The target is a DUF2384 domain-containing protein from Rhodospirillales, and the sequence used here may be just one domain of it.

Target sequence: MRRPIQSSAPTDAQREATVAKACLRAAEHLGLTNSQLADVIGISESSVSRMGKGAYLLTYGSKQYELALLFLRLFRGLDAILGSDDVASRSWLQSENTSLRGKPIDLILSVTGLNHVADYVDSRRARI

Its site is mostly helical, running from Gln14 to His29 and from Tyr65 to Asp79, with loop residues such as Ser8, Pro10, Tyr60 and Ser84 alongside. The binder is a 64-residue minibinder with two helices joined by a loop.

Starting binder: MRERRERRERREEDRLLRALIVAILILEDFERLRGRRGDSRELRRFLRVFRRILEAFLRAVRLD

Co-folded model of the target and the binder:
């Protein structure tokens, strides 16, 4: 049996609940539909709906959980650059971006695109 | 008023959410580098802060 961590490390269940809730709220801030969020994290739209009701969990360590973490990295990067401004964040996602060669909102719907956009945002944040 | 309370609750949840997103991403990076069973003093200090943020967030999403 694994020794309990006295310094309060979150359990797998706490991680799953946290990441699910965070993804739903981040998607709300970024203006993603349930269908778009589903594509981003690799689950069905009905699973996104069930996740919002607490009836679906992203299993810790699954590919979907890892995609959710990558989506949260994107949100964190945009939040840091744009100052928690939903209007600016949604506008940025929906605007053609010449460096990315497409609209970020469309690009993040695939694994390769999500990774590319998240990396792009992280590189802009680090340029402080 | 219900609308004022809901807006204040949402702002509080959003503040905690943003802190929690940063915290869980740092934790996942740390564990990727050191494994989940690291026990350094730095990790233990971080986990205390992370637990406080997580508990505050979970309280916020469950309260009216």
């Amino acid at each position: 049996m694994r020794r309990p961590i006295q310094s309060s490390a979150p359990t797998d269940a706490q991680r799953e609940a946290t990441v699910a809730k965070a993804c739903l709220r981040a998607a709300e801030h970024l203006g993603l539909t349930n269908s778009q969020l589903a594509d981003v994290i690799g689950i069905s739209e009905s699973s996104v709906s069930r996740m919002g009701k607490g009836a679906y969990l992203l299993t810790y360590g699954s590919k979907q959980y890892e995609l959710a973490l990558l989506f949260l990295r994107l949100f964190r990067g945009l939040d840091a650059i744009l100052g928690s401004d939903d209007v600016a964040s949604r506008s940025w996602l929906q605007s053609e971006n010449t460096s990315l060669r497409g609209k970020p909102i469309d690009l993040i719907l695939s694994v390769t695109g999500l990774n590319h956009v998240a990396d792009y945002v992280d590189s802009r944040r680090a340029r402080i | 008023m219900r609308e004022r309370r809901e807006r204040r609750e949402r702002r509080e949840e959003d503040r905690l959410l943003r802190a929690l997103i940063v915290a869980i991403l740092i934790l996942e990076d740390f564990e990727r580098l050191r494994g989940r069973r690291g026990d350094s003093r730095e990790l233990r200090r971080f986990l205390r802060v992370f637990r406080r943020i997580l508990e505050a967030f979970l309280r916020a999403v469950r309260l009216d």

All structures and all gains or losses in binding described here are computed, and none has been checked by experiment. Each trial mutates the parent sequence, meaning the best design up to that point, and is compared with it. Mutations are always in the binder.

What does R18Y/L54F do to the starting design? Binder Arg18, in the first helix, forms a salt bridge with target Asp79, hydrogen-bonds to Ser84 and rests against Phe75. Leu54, in the second helix, only grazes target Thr18.

The pair underperforms in silico and is dropped. Tyr18 lies against the same three residues but makes neither polar bond. Phe54 settles against Thr18, and a salt bridge appears between binder Arg10 and Glu28. The lost charge pairing with Asp79 is a plausible cost, though two mutations share the result.

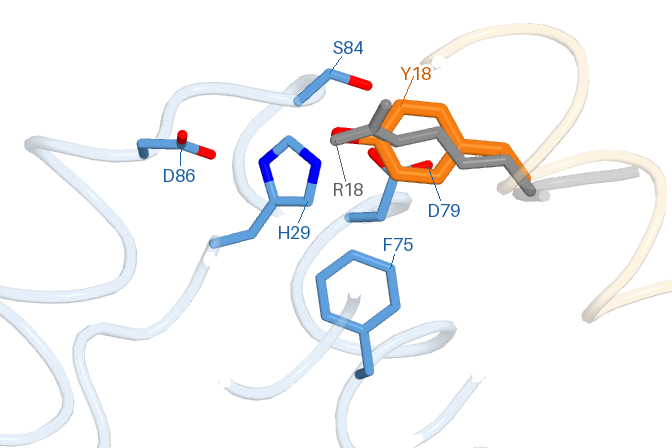
R18Y near Phe75, Asp79 and Ser84, with the old side chain in gray, the new one in orange and target residues in blue. In every panel, a dashed line is a polar contact in that particular model; the description keeps to bonds found in a majority of the models.

How does R18Y fare by itself? This trial replaces the arginine that bonds to target Asp79 and Ser84 while keeping binder Leu54.

It ranks far lower than the parent sequence, and the binder cannot be placed reliably on the target. Tyrosine is bulky but uncharged, which suggests that filling the space beside Asp79 is not enough.

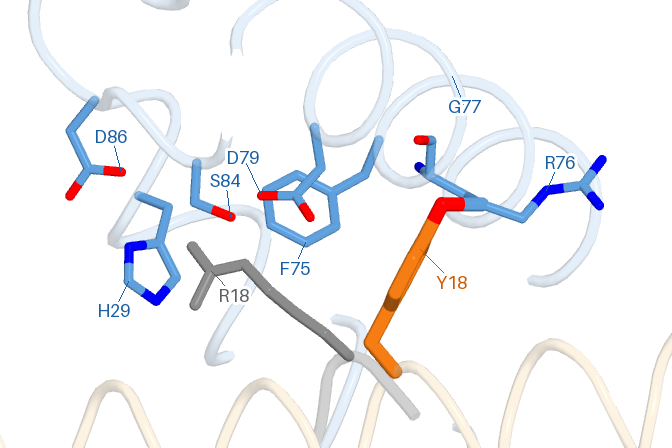
R18Y with target Phe75, Arg76, Asp79 and Ser84.

What follows from R10E/R18H? Binder Arg10, in the first helix, has no lasting contact with the target, while Arg18 holds Asp79 and Ser84.

The combination is predicted to be very damaging, and no dependable binding arrangement emerges. Histidine is shorter than arginine and mostly neutral, so it probably makes a poor partner for Asp79. The charge reversal at position 10 may also contribute.

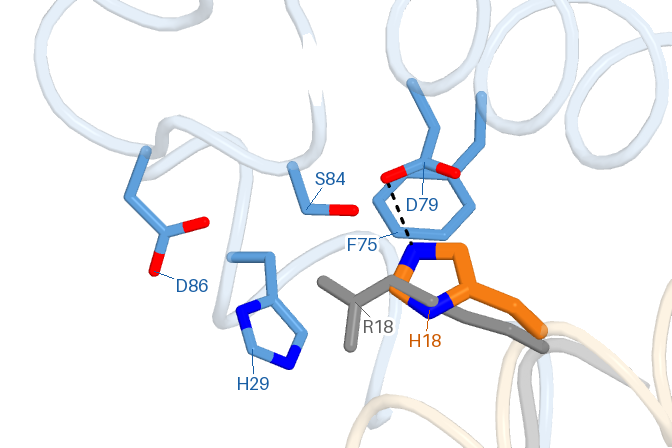
R18H with target Phe75, Asp79 and Ser84.

And R18Y/R36G? Besides Arg18 and its bonds to Asp79 and Ser84, this replaces Arg36 in the binder's loop, which pairs with target Asp12, leans on Tyr60 and sits near the like charge of Arg15.

This design underperforms badly in silico, again with an uncertain placement. Since R18Y alone also causes a large drop, little can be learned about the glycine.

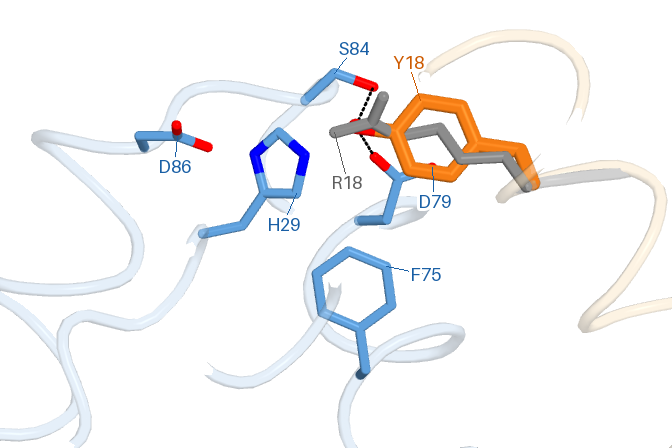
R18Y with target His29, Phe75, Asp79 and Ser84.

What is the effect of R48K/L54F, both in the second helix? Arg48 brushes target Ser7, and Leu54 brushes Thr18.

The pair is predicted to be tolerated, ranking about level with the parent sequence, which stays in place. Lys48 makes no persistent contact, Phe54 rests against target Gln14, and binder Arg36 loses its salt bridge to Asp12. There seems to be room for a ring at position 54, with no evident benefit.

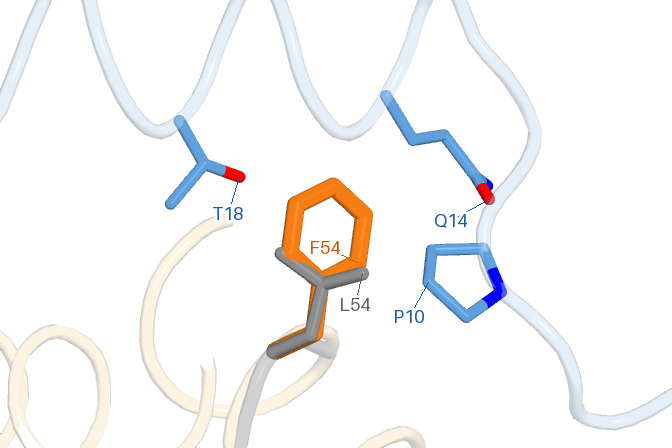
L54F with target Pro10, Gln14 and Thr18.

How does the interface respond to E31W? Glu31, late in the binder's first helix, forms a salt bridge with target Arg15.

The mutation is computed to be unfavorable and is not kept. The modelled complex is too uncertain to show what the tryptophan touches, but exchanging a carboxylate for a large neutral ring necessarily gives up the salt bridge.

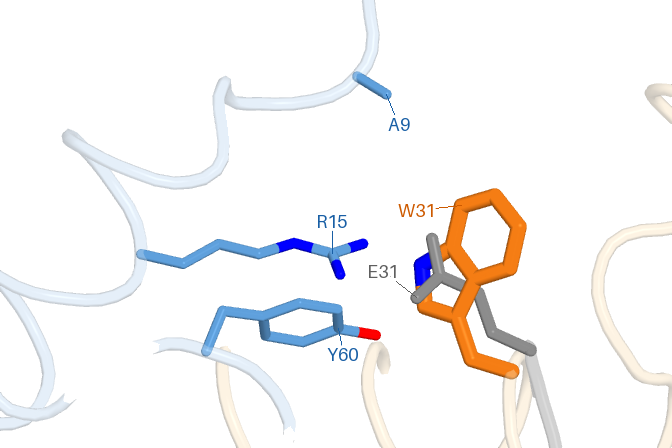
E31W with target Ala9, Arg15 and Tyr60.

What happens with L17E/L54E? Binder Leu17 lies against target Ala22 and Arg25, and Leu54 is at the fringe of Thr18.

The design ranks lower, despite several new polar bonds. Glu17 pairs with Arg25 and hydrogen-bonds to His29, Glu54 hydrogen-bonds to Thr18, and binder Arg18 gains a salt bridge to Asp86. However, position 17 leaves Ala22, and binder Asp14 loses its bond to His29. The new bonds may not repay the cost of stripping water from two charged groups where leucines used to sit.

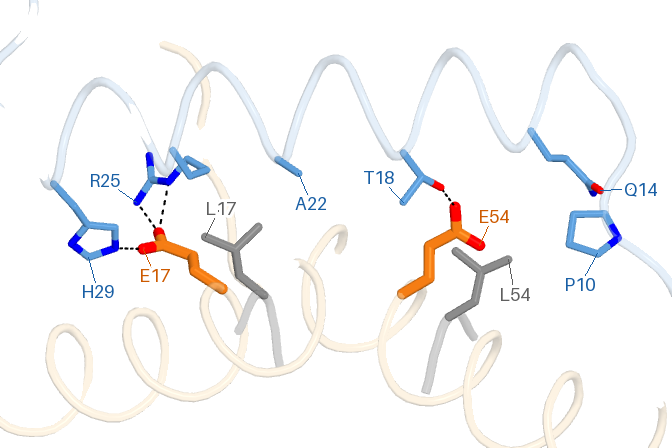
L17E/L54E with target Thr18, Ala22, Arg25 and His29.

What about L17F/L47Q? Leu17 touches target Ala22 and Arg25, while Leu47, in the second helix, touches Ala9.

This pair outperforms in silico and becomes the parent sequence. Phe17 keeps both contacts and extends to Ala26, His29 and Phe75. Gln47 lies along target Ser8, Ala9 and Pro10, hydrogen-bonding to Ser8 and the backbone of Ala9. Binder Phe50 also reaches Thr18 and Arg51 bonds to the backbone of Ser7, while Arg18 packs less against Phe75 and Ser84. A ring plausibly fills the largely nonpolar patch better, and an amide suits a loop's exposed polar groups, but the credit cannot be divided.

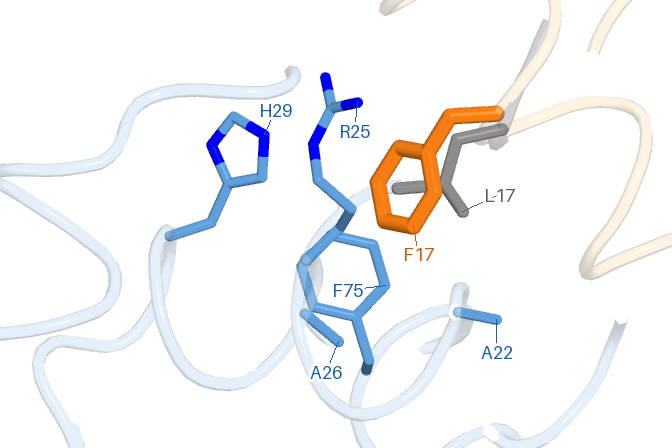
L17F with target Ala22, Arg25, Ala26, His29 and Phe75.

Where does D14H/D29Q lead? Both aspartates are in the binder's first helix, Asp14 paired with target Arg25 and Asp29 with Arg73.

The change is predicted to be harmful, so both aspartates stay. His14 only skims His29, and Gln29 finds no regular partner. Binder Ile21, Leu54 and Phe57 also slip from Ala22, Gln14 and Lys21, respectively. Removing two salt bridges from an arginine-rich site is the likely cause.

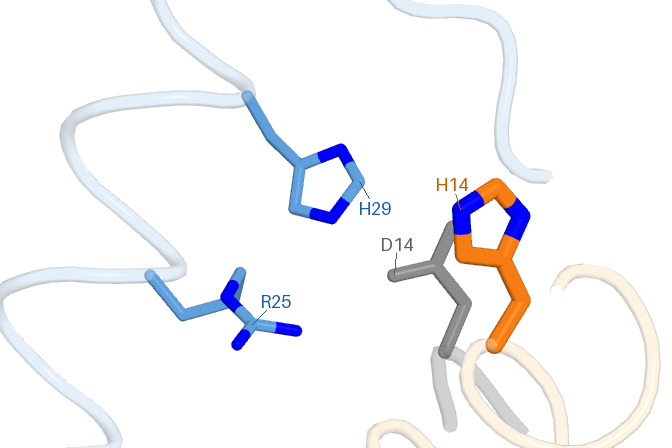
D14H with target Arg25 and His29.

How does R44L/F50S compare? In the second helix, Arg44 is marginally in contact with target Ser8, and Phe50 sits against Pro10 and Thr18.

It ranks below the parent sequence. Leu44 is just as peripheral, and Ser50 scarcely reaches Pro10. Binder Leu54, Glu55 and Leu58 pick up contacts, but Gln47 loses Pro10 and its backbone bond to Ala9, and Ile21 leaves Ala22. A small polar side chain probably cannot supply the flat surface that phenylalanine offers proline.

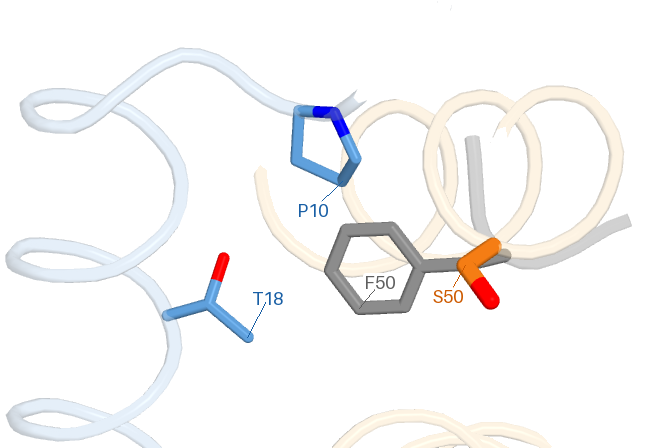
F50S with target Pro10 and Thr18.

What comes of D14E/R44Q? Binder Asp14 forms a salt bridge with target Arg25, and Arg44 lightly touches Ser8.

The pair is predicted to be advantageous and is carried forward. Glu14 keeps the salt bridge and adds a hydrogen bond to His29, a bond that Asp14 made in the starting design. Gln44 remains at the margin. Glutamate's extra methylene may help it reach both partners, although neither mutation is tested alone.

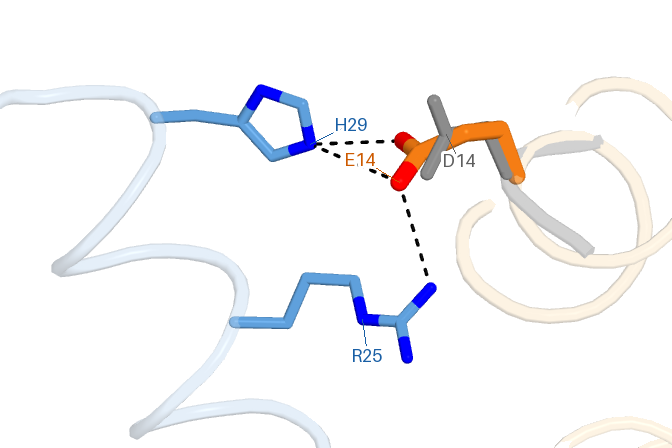
D14E with target Arg25 and His29.

What does E31N/L58R bring? Binder Glu31 pairs with target Arg15, and Leu58, late in the second helix, lies against Lys21.

The result is computed to be strongly unfavorable. Asn31 makes only glancing contact with Arg15 and Tyr60, and Arg58 has no stable partner. Binder Asp29 regains a salt bridge to Arg73, but Arg32 moves near that same positive charge, and Ile21, Leu25 and Arg51 each lose a packing contact. Neutralizing position 31 and putting a positive charge near Lys21 could both hurt.

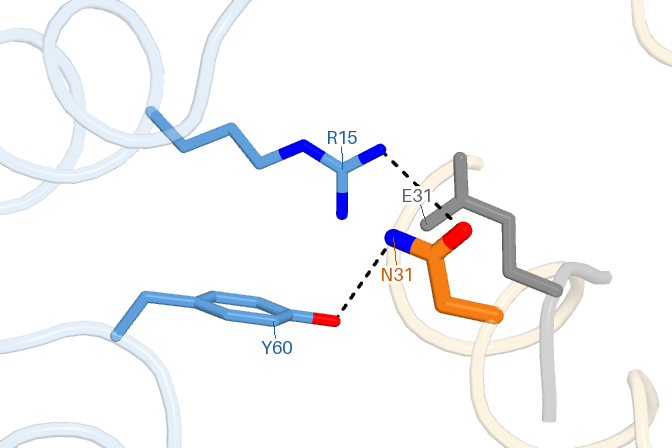
E31N with target Arg15 and Tyr60.

Does E55Q/R62D make a difference? Both residues are in the binder's second helix, and neither touches the target consistently.

The pair is predicted to be harmless, with no real gain, and the parent sequence is retained. The replacements also stay clear of the target, which probably explains why their charges matter so little.

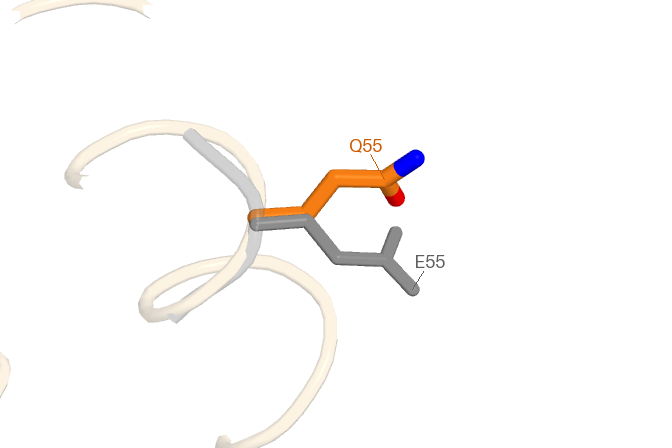
E55Q, with no target residue near enough to be drawn.

How does R18Y behave in the current parent sequence? Here binder Arg18 still pairs with target Asp79 and hydrogen-bonds to Ser84.

It ranks much lower. Tyr18 contacts Phe75, Asp79 and Ser84 without either polar bond, while binder Leu25 loses Leu69 and Arg51 loses its packing against Ser8 and Pro10. This single mutation is costly in two backgrounds, which points to a need for arginine's charge and reach.

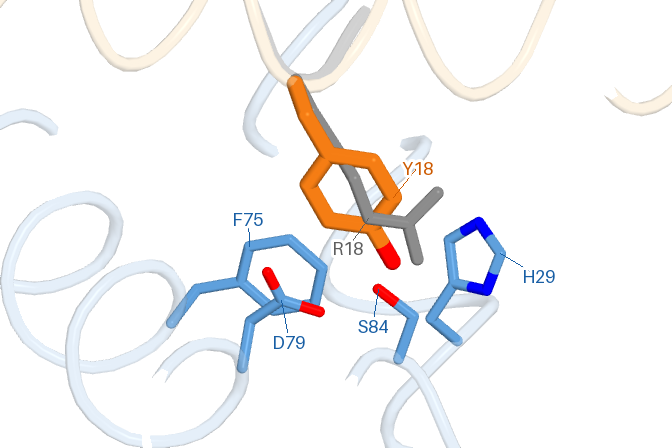
R18Y with target Phe75, Asp79 and Ser84.

What does E31S do? It replaces the binder glutamate that pairs with target Arg15.

The mutation underperforms in silico. Ser31 hardly reaches Arg15 or Tyr60, and the other contacts hold. Tryptophan, asparagine and serine differ widely in size, yet all appear in lower-ranking designs, so the missing negative charge is the simplest explanation.

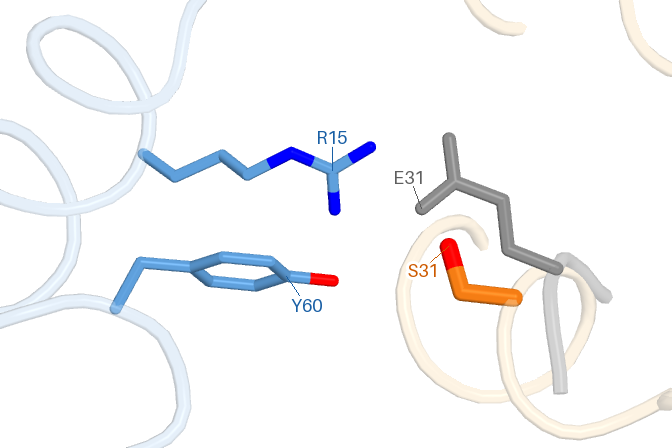
E31S with target Arg15 and Tyr60.

How does E13R/L25F fare? In the first helix, Glu13 forms a salt bridge with target Arg25, and Leu25 nestles among Leu69, Leu72, Arg73 and Arg76.

The pair is predicted to be highly damaging. Arg13 brings a like charge close to Arg25. Phe25 keeps the same four neighbors, but binder Ile21 shifts from Ala22 and Leu72 toward Arg76, and Gln47 loses its hydrogen bond to Ser8. Repulsion, crowding by the ring, or both may be responsible.

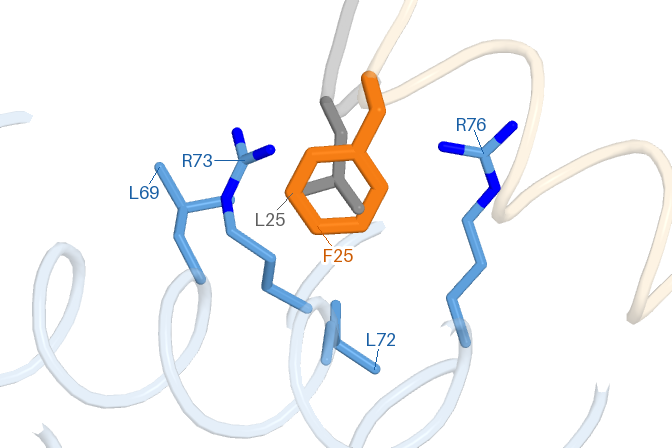
L25F with target Leu69, Leu72, Arg73 and Arg76.

What is the outcome of E13V? Binder Glu13 lies against target Arg25 and forms a salt bridge with it.

The mutation is predicted to be helpful and is kept. Val13 has only faint contact with Arg25, and binder Asp29 regains its salt bridge to Arg73. Glu14 already pairs with Arg25, so a second acid may be dispensable, and valine brings none of arginine's repulsion. The local contacts do not fully explain the gain.

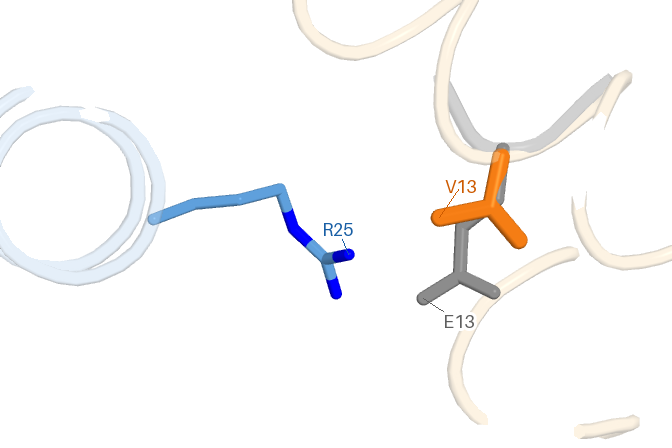
E13V with target Arg25.

The best design overall carries E13V/D14E/L17F/R44Q/L47Q. It ranks far higher than the starting binder, and its interface is predicted with confidence.

Final binder: MRERRERRERREVERLFRALIVAILILEDFERLRGRRGDSRELQRFQRVFRRILEAFLRAVRLD

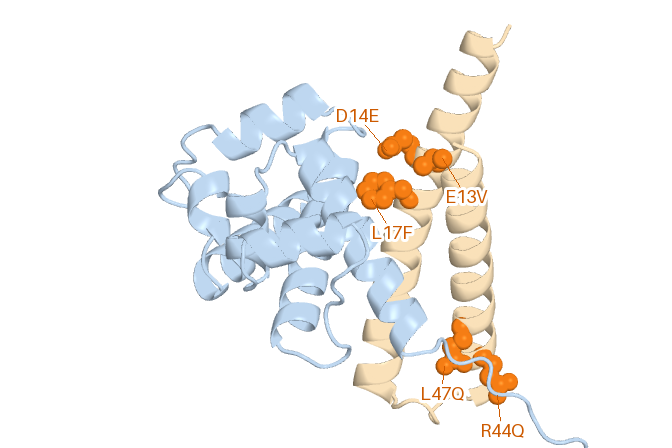
The whole final complex, with the target in pale blue, the binder in pale orange and side chains that differ from the start as orange spheres.

For this target, the predictions favor a nonpolar core bordered by well-matched charges. On the binder's first helix, that means an aromatic ring at 17, against target Ala22, Ala26 and Phe75, and aliphatic residues at 21 and 25, against Leu72 and its neighbors. The clearest preferences are arginine at 18 for target Asp79 and Ser84, and an acid at 31 for Arg15. Glutamate at 14 serves Arg25 and His29, while Glu28, Asp29 and Arg32 pair with target Arg15, Arg73 and Glu66, respectively. On the second helix, the favored design has an amide at 47 for the Ser8 to Pro10 loop, a ring at 50 for Pro10 and Thr18, and nonpolar residues at 57 and 58 beside Lys21.

The predictions argue against neutralizing 18 or 31. From paired mutations, they also caution against acids at 17 and 54, neutral residues at 14 and 29, serine at 50, a ring at 25, and positive charges facing target Arg25 or Lys21. Positions 48, 55 and 62 appear tolerant, and position 13 is computed to do better with valine than with its salt-bridging glutamate.